# Side-chain changes in a minibinder for nucleoside 2-deoxyribosyltransferase

The target was nucleoside 2-deoxyribosyltransferase: MSKIFIICPVRNASEESNAYIRGYVERLEERGHKVHWPMRDTKQDDPTGGLMVCRDNFEAILAADEVHIFWDPESRGSRFDGGMLFALLRLGYRKKIVFINDVRPTPGKSFENIFLAIAGGFDLSR

The starting binder was: MKKRAEVNDDYEIEVELDDLDEENLEENLDRIGEEIKEAYEERNDEFFDVKVVEVFKSEYDEDYYIVYLKAKDPDSLGTKSFVQIVKILD

All structures and binding effects here were computed, and only experiments could confirm them.

## P74I

Let's begin with P74I, which left predicted binding about the same. In a binder loop, Pro74 had made a backbone hydrogen bond to the target's Arg31. Isoleucine lost that bond and only grazed target Lys96, so the bond probably contributed little. The starting design remained the running best.

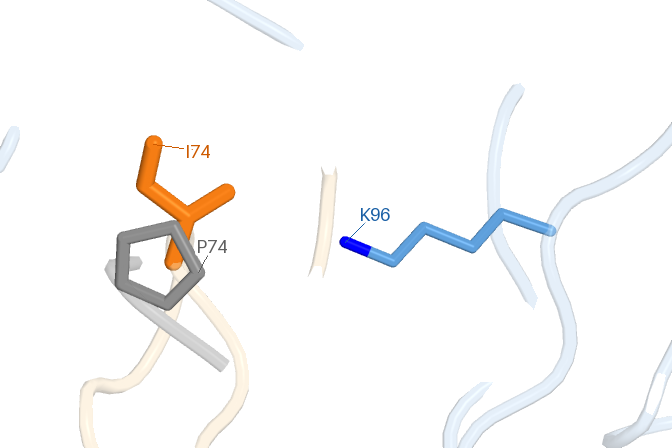
P74I is shown with the old side chain in gray, the new one in orange and target Lys96 in blue. The close-ups each come from a single predicted structure, whose polar contacts are dashed; a bond that most other predictions lack is treated as absent in the text.

## Y60H

With Y60H, the predicted effect was also neutral. The binder's loop residue Tyr60 had rested against target Gly108, whereas histidine found no lasting partner. That contact seemed dispensable here, and tyrosine stayed.

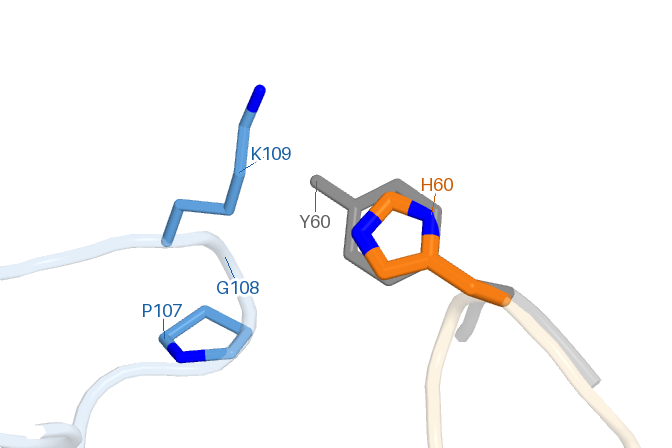
Y60H is shown with target Pro107, Gly108 and Lys109.

## D9N

D9N was predicted to strengthen binding. This loop residue still lay against target Phe122, but traded a backbone hydrogen bond to target Arg126 for a bond to the backbone of target Asp123. Next door, binder Asn8 lost its own Arg126 bond, but gained hydrogen bonds to the target backbone at Gly120 and Asp123 and touched Gly121.

Removing a negative charge near an aspartate may have let the whole loop settle. This variant became the running best.

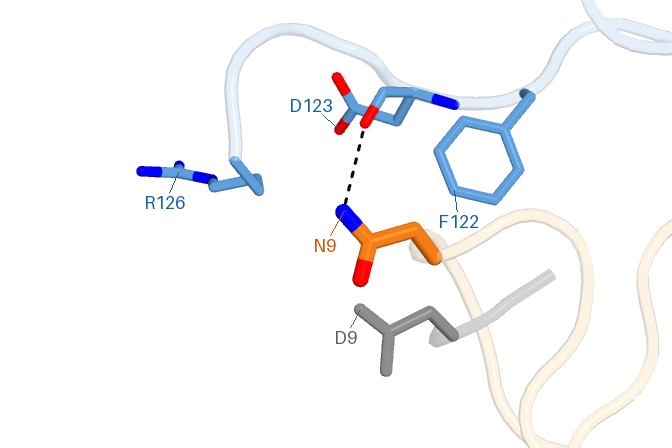
D9N is shown with target Phe122, Asp123 and Arg126.

## S81Y and Q84Y

Together, S81Y and Q84Y made little difference to predicted binding. Both sat on the binder's fifth strand. Where Ser81 had only skimmed the surface, tyrosine met target Phe99 and Leu116 and hydrogen-bonded to the backbone of Val103. Binder position 84, however, gave up its bond to the backbone of target Gly120.

The binder also shifted, and its Asn8 lost contact with target Gly120 through Phe122. Gains and losses may have cancelled, and the pair was not kept.

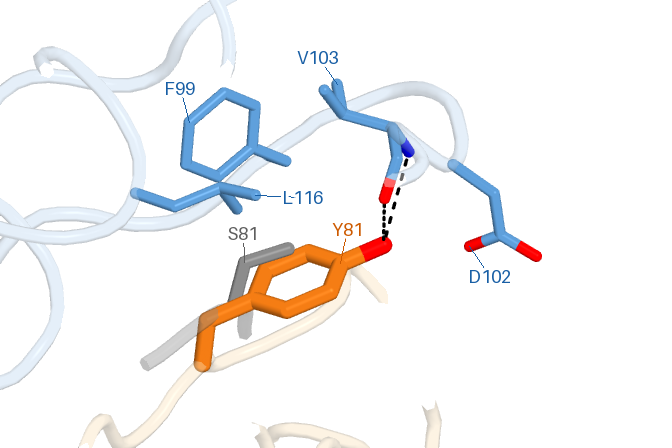
S81Y is shown with target Phe99, Asp102, Val103 and Leu116, the old binder overlaid on the new pose.

## N8F and Y68F

Predicted binding was much weaker with N8F and Y68F. In the binder's loop, Phe8 still touched target Phe122 but lost asparagine's hydrogen bonds. On its fourth strand, Phe68 stayed against target Arg104 and Pro105 but, lacking a hydroxyl, no longer bonded to Asp102. Either loss could have mattered, and both changes were dropped.

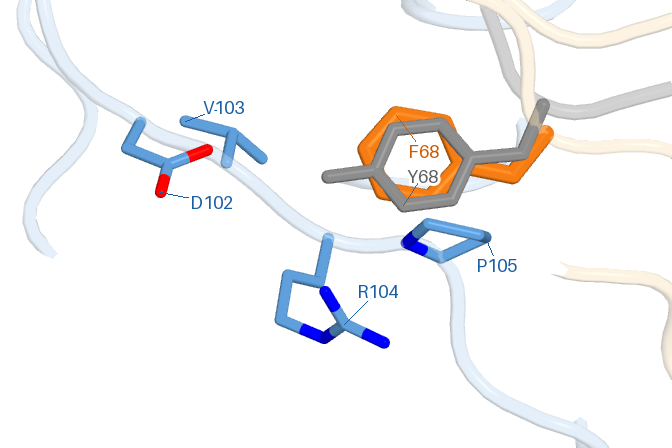
Y68F is shown with target Asp102, Val103, Arg104 and Pro105.

## N9G and K80M

Combining N9G with K80M was expected to reduce affinity. Glycine gave up the binder loop's contacts from position 9 to target Phe122 and Asp123, making only a backbone bond to Arg126. On the fifth strand, binder Lys80 had leaned on target Val98, which methionine merely brushed.

A floppier loop could explain the result, though the two changes were not separated. The running best still carried D9N alone.

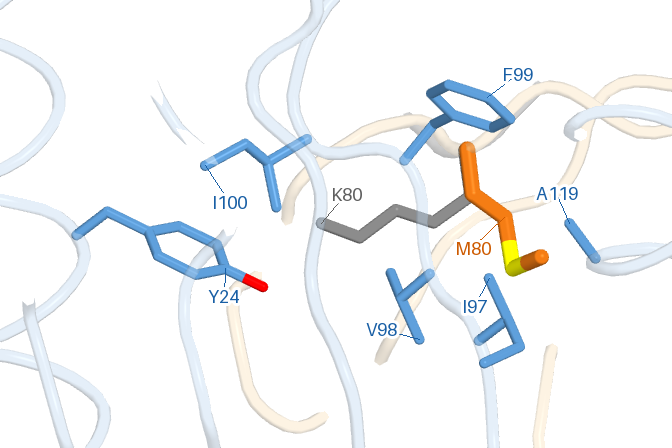
K80M is shown with target Tyr24, Ile97 through Ile100, and Ala119.

## N8L

For N8L, the predicted effect was strongly negative. Leucine kept contact with target Phe122 but lost the hydrogen bonds to Gly120 and Asp123, and binder Asn9 also let go of the target backbone. Leucine is close to asparagine in size, so the missing polar amide was the likely cause. Asparagine stayed.

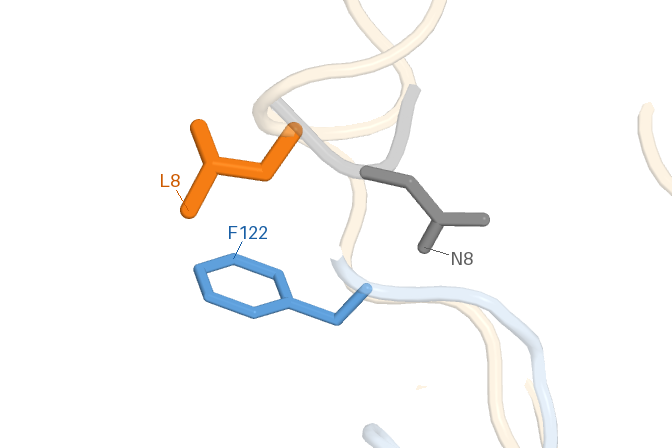
N8L is shown with target Phe122, the old binder overlaid on the new pose.

## I85L

I85L was predicted to weaken binding. On the binder's fifth strand, both side chains sat against target Ala117 and Phe122, so the contacts offered no clear explanation. Perhaps isoleucine, which branches nearer the backbone, suited the strand better. It was retained.

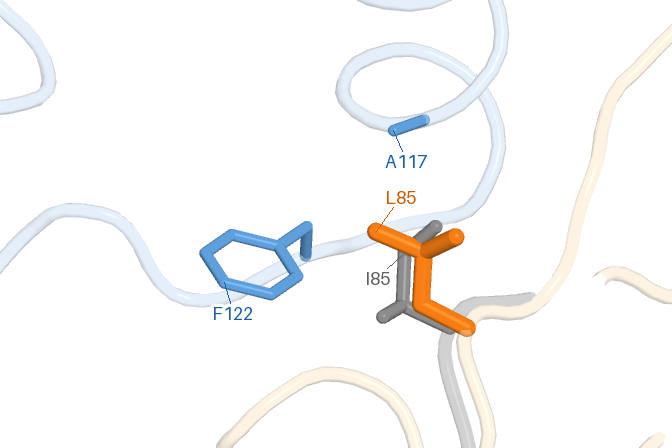
I85L is shown with target Ala117 and Phe122.

## K80L

Expected affinity hardly moved with K80L. Leucine lay against target Val98 just as lysine had, suggesting that this strand position used lysine's hydrocarbon stem more than its charge. The running best was unchanged.

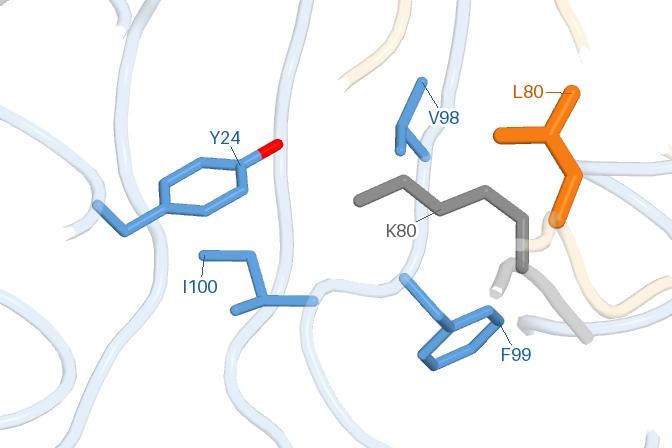
K80L is shown with target Tyr24, Val98, Phe99 and Ile100.

## D30E and S81Y

Predicted binding was stronger with D30E and S81Y. Position 30, in the binder's first helix, had no persistent target contact before or after. Binder Tyr81 replaced serine's glancing contacts by lying along target Ile100, Asn101 and Asp102, and its backbone hydrogen-bonded to that of Phe99. Elsewhere, binder Phe56 and Glu59 engaged target Pro107, while binder Lys70 lost its salt bridge to target Asp102.

The contacts suggested a role for the aromatic ring, but neither change was tested alone. Both joined D9N in the running best.

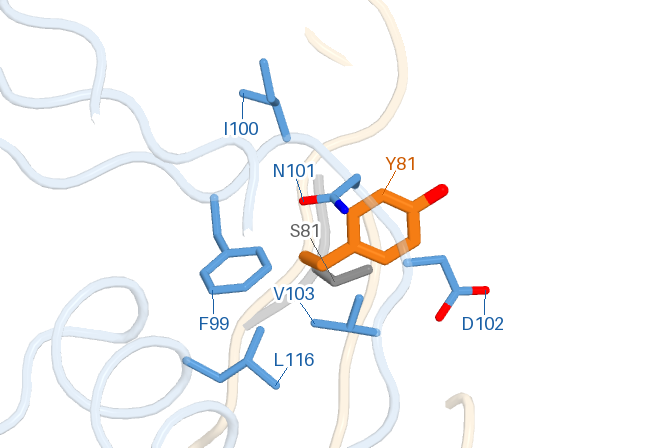
S81Y is shown with target Phe99 through Val103 and Leu116.

## N8H

N8H was expected to reduce affinity sharply. Histidine lost asparagine's hydrogen bonds and scarcely reached target Phe122. The binder moved, and its Asn9 came away from target Phe122 and Asp123. Polarity alone apparently was not enough: this loop seemed to need asparagine's particular shape, and the change was dropped.

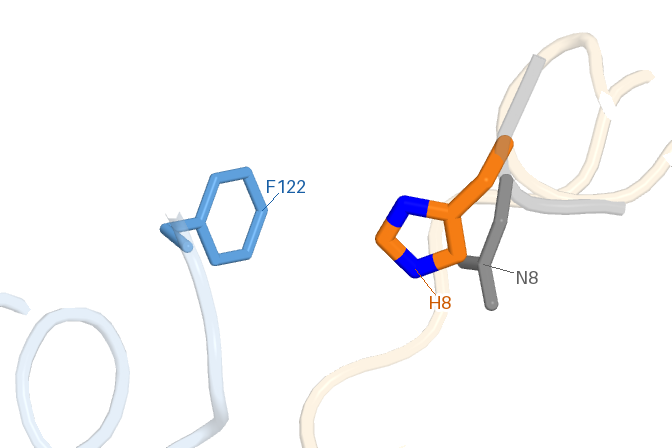
N8H is shown with target Phe122, the old binder overlaid on the new pose.

## D10R

The predicted effect of D10R was positive. On the binder's second strand, Asp10 had formed a salt bridge and a backbone hydrogen bond with target Arg126, but sat near the negative charge of target Asp123. Arginine instead rested against Asp123 and hydrogen-bonded to the backbone of target Gly121.

Relief from repulsion, together with the new bond, plausibly outweighed the lost bridge. D10R was carried forward.

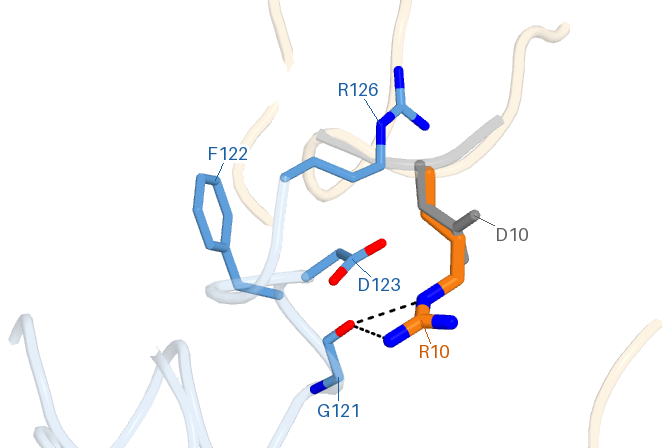
D10R is shown with target Gly121, Phe122, Asp123 and Arg126.

## R10K

R10K left predicted binding essentially unchanged. Lysine lost arginine's hydrogen bond and only brushed target Gly121, Asp123 and Arg126. That suggested the previous gain owed more to replacing a negative charge with a positive one than to any specific bond. Arginine stayed.

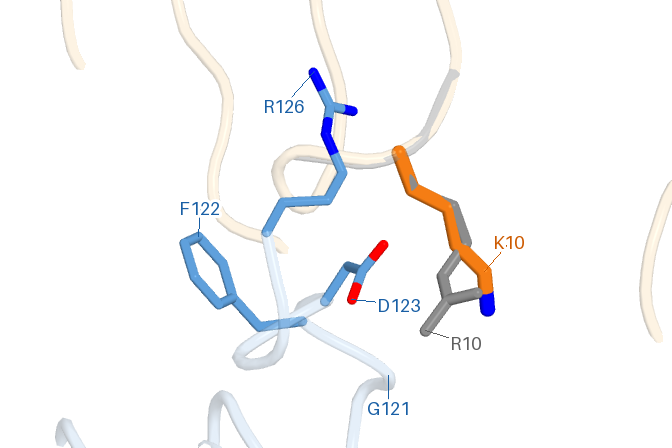
R10K is shown with target Gly121, Phe122, Asp123 and Arg126.

## N9Y

N9Y was predicted to weaken binding substantially. Tyrosine lost the hydrogen bonds to target Asp123 and Arg126 and made only faint contact with Phe122. The binder repositioned, and its Asn8 separated from target Gly120 through Phe122. The ring was probably too bulky for this close-fitting loop, and it was not kept.

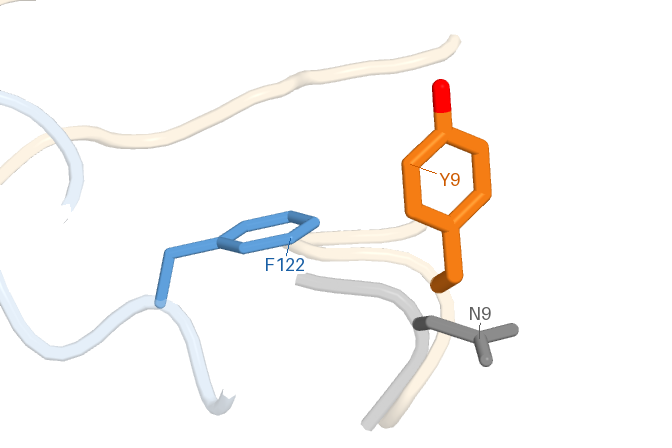
N9Y is shown with target Phe122, the old binder overlaid on the new pose.

## N8K and Y60E

With N8K and Y60E, predicted binding was far weaker. Neither new loop residue held on to the target: position 8 lost its hydrogen bonds, and position 60 left target Gly108 and Lys109. The binder shifted, and its Arg10 lost the bond to target Gly121.

This resembled the other replacements of binder Asn8, although Y60E may have contributed. Neither change was kept.

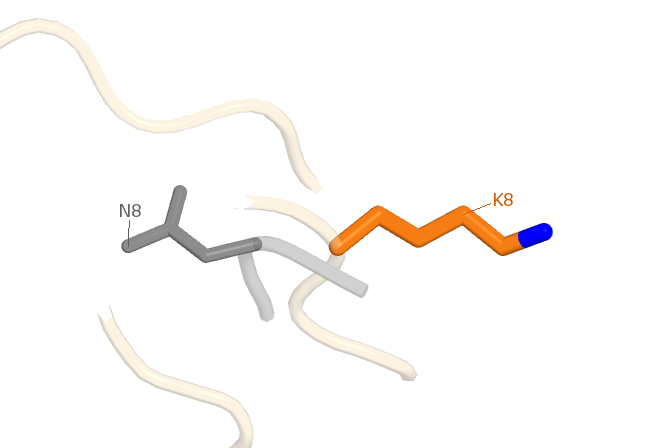
N8K is shown with the old binder overlaid on the new pose and no target residue near enough to draw.

## Y81E

Y81E had a large negative effect on predicted binding. Glutamate hydrogen-bonded to the backbone of target Val103, but lost tyrosine's backbone pairing with target Phe99 and its contacts with Ile100 and Asn101. It also placed a negative charge beside target Asp102. Repulsion and poorer packing probably both hurt, and tyrosine stayed.

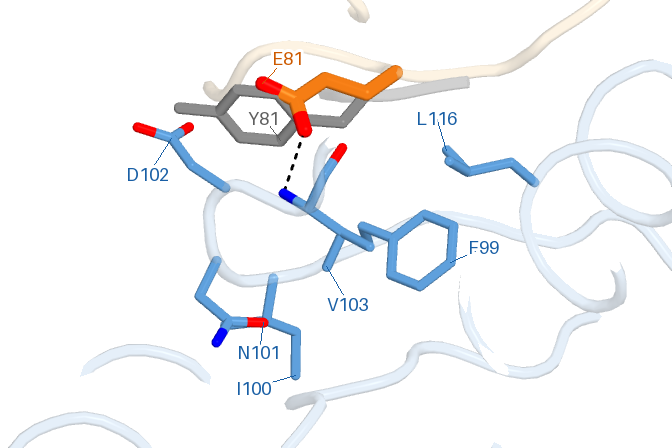
Y81E is shown with target Phe99 through Val103 and Leu116.

## D9N, D10R, D30E and S81Y together

The overall best design carried these four changes, and its predicted binding was much stronger than the start's, with a confidently modelled interface.

Its sequence was: MKKRAEVNNRYEIEVELDDLDEENLEENLERIGEEIKEAYEERNDEFFDVKVVEVFKSEYDEDYYIVYLKAKDPDSLGTKYFVQIVKILD

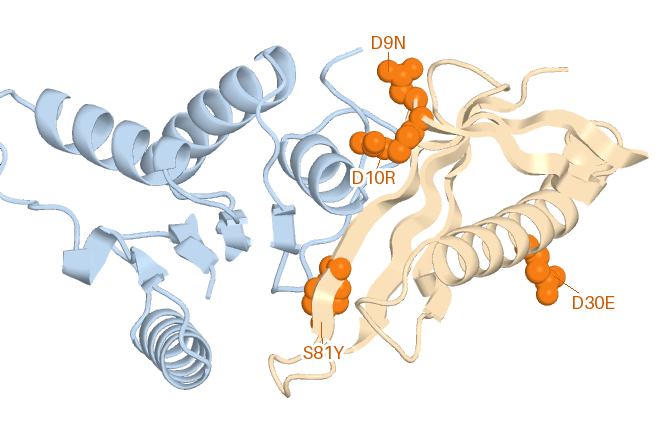
The final complex is shown with the target in pale blue, the binder in pale orange and the changed side chains as orange spheres.

So what did this target want? The predictions favored asparagine at binder positions 8 and 9, where compact amides fitted the target backbone between Gly120 and Asp123. At position 10, they favored arginine or lysine over aspartate.

Along the binder's fifth strand, they favored tyrosine over glutamate at position 81, against target Ile100 through Asp102, and isoleucine over leucine at 85, against target Ala117 and Phe122. Binder Phe82 and Val83 also lined this interface but were never varied. Positions 60, 74 and 80 each tolerated a substitution.

The things to avoid, according to the predictions, were replacing binder Asn8, putting a bulky ring at position 9, and bringing acidic side chains close to target Asp102 or Asp123.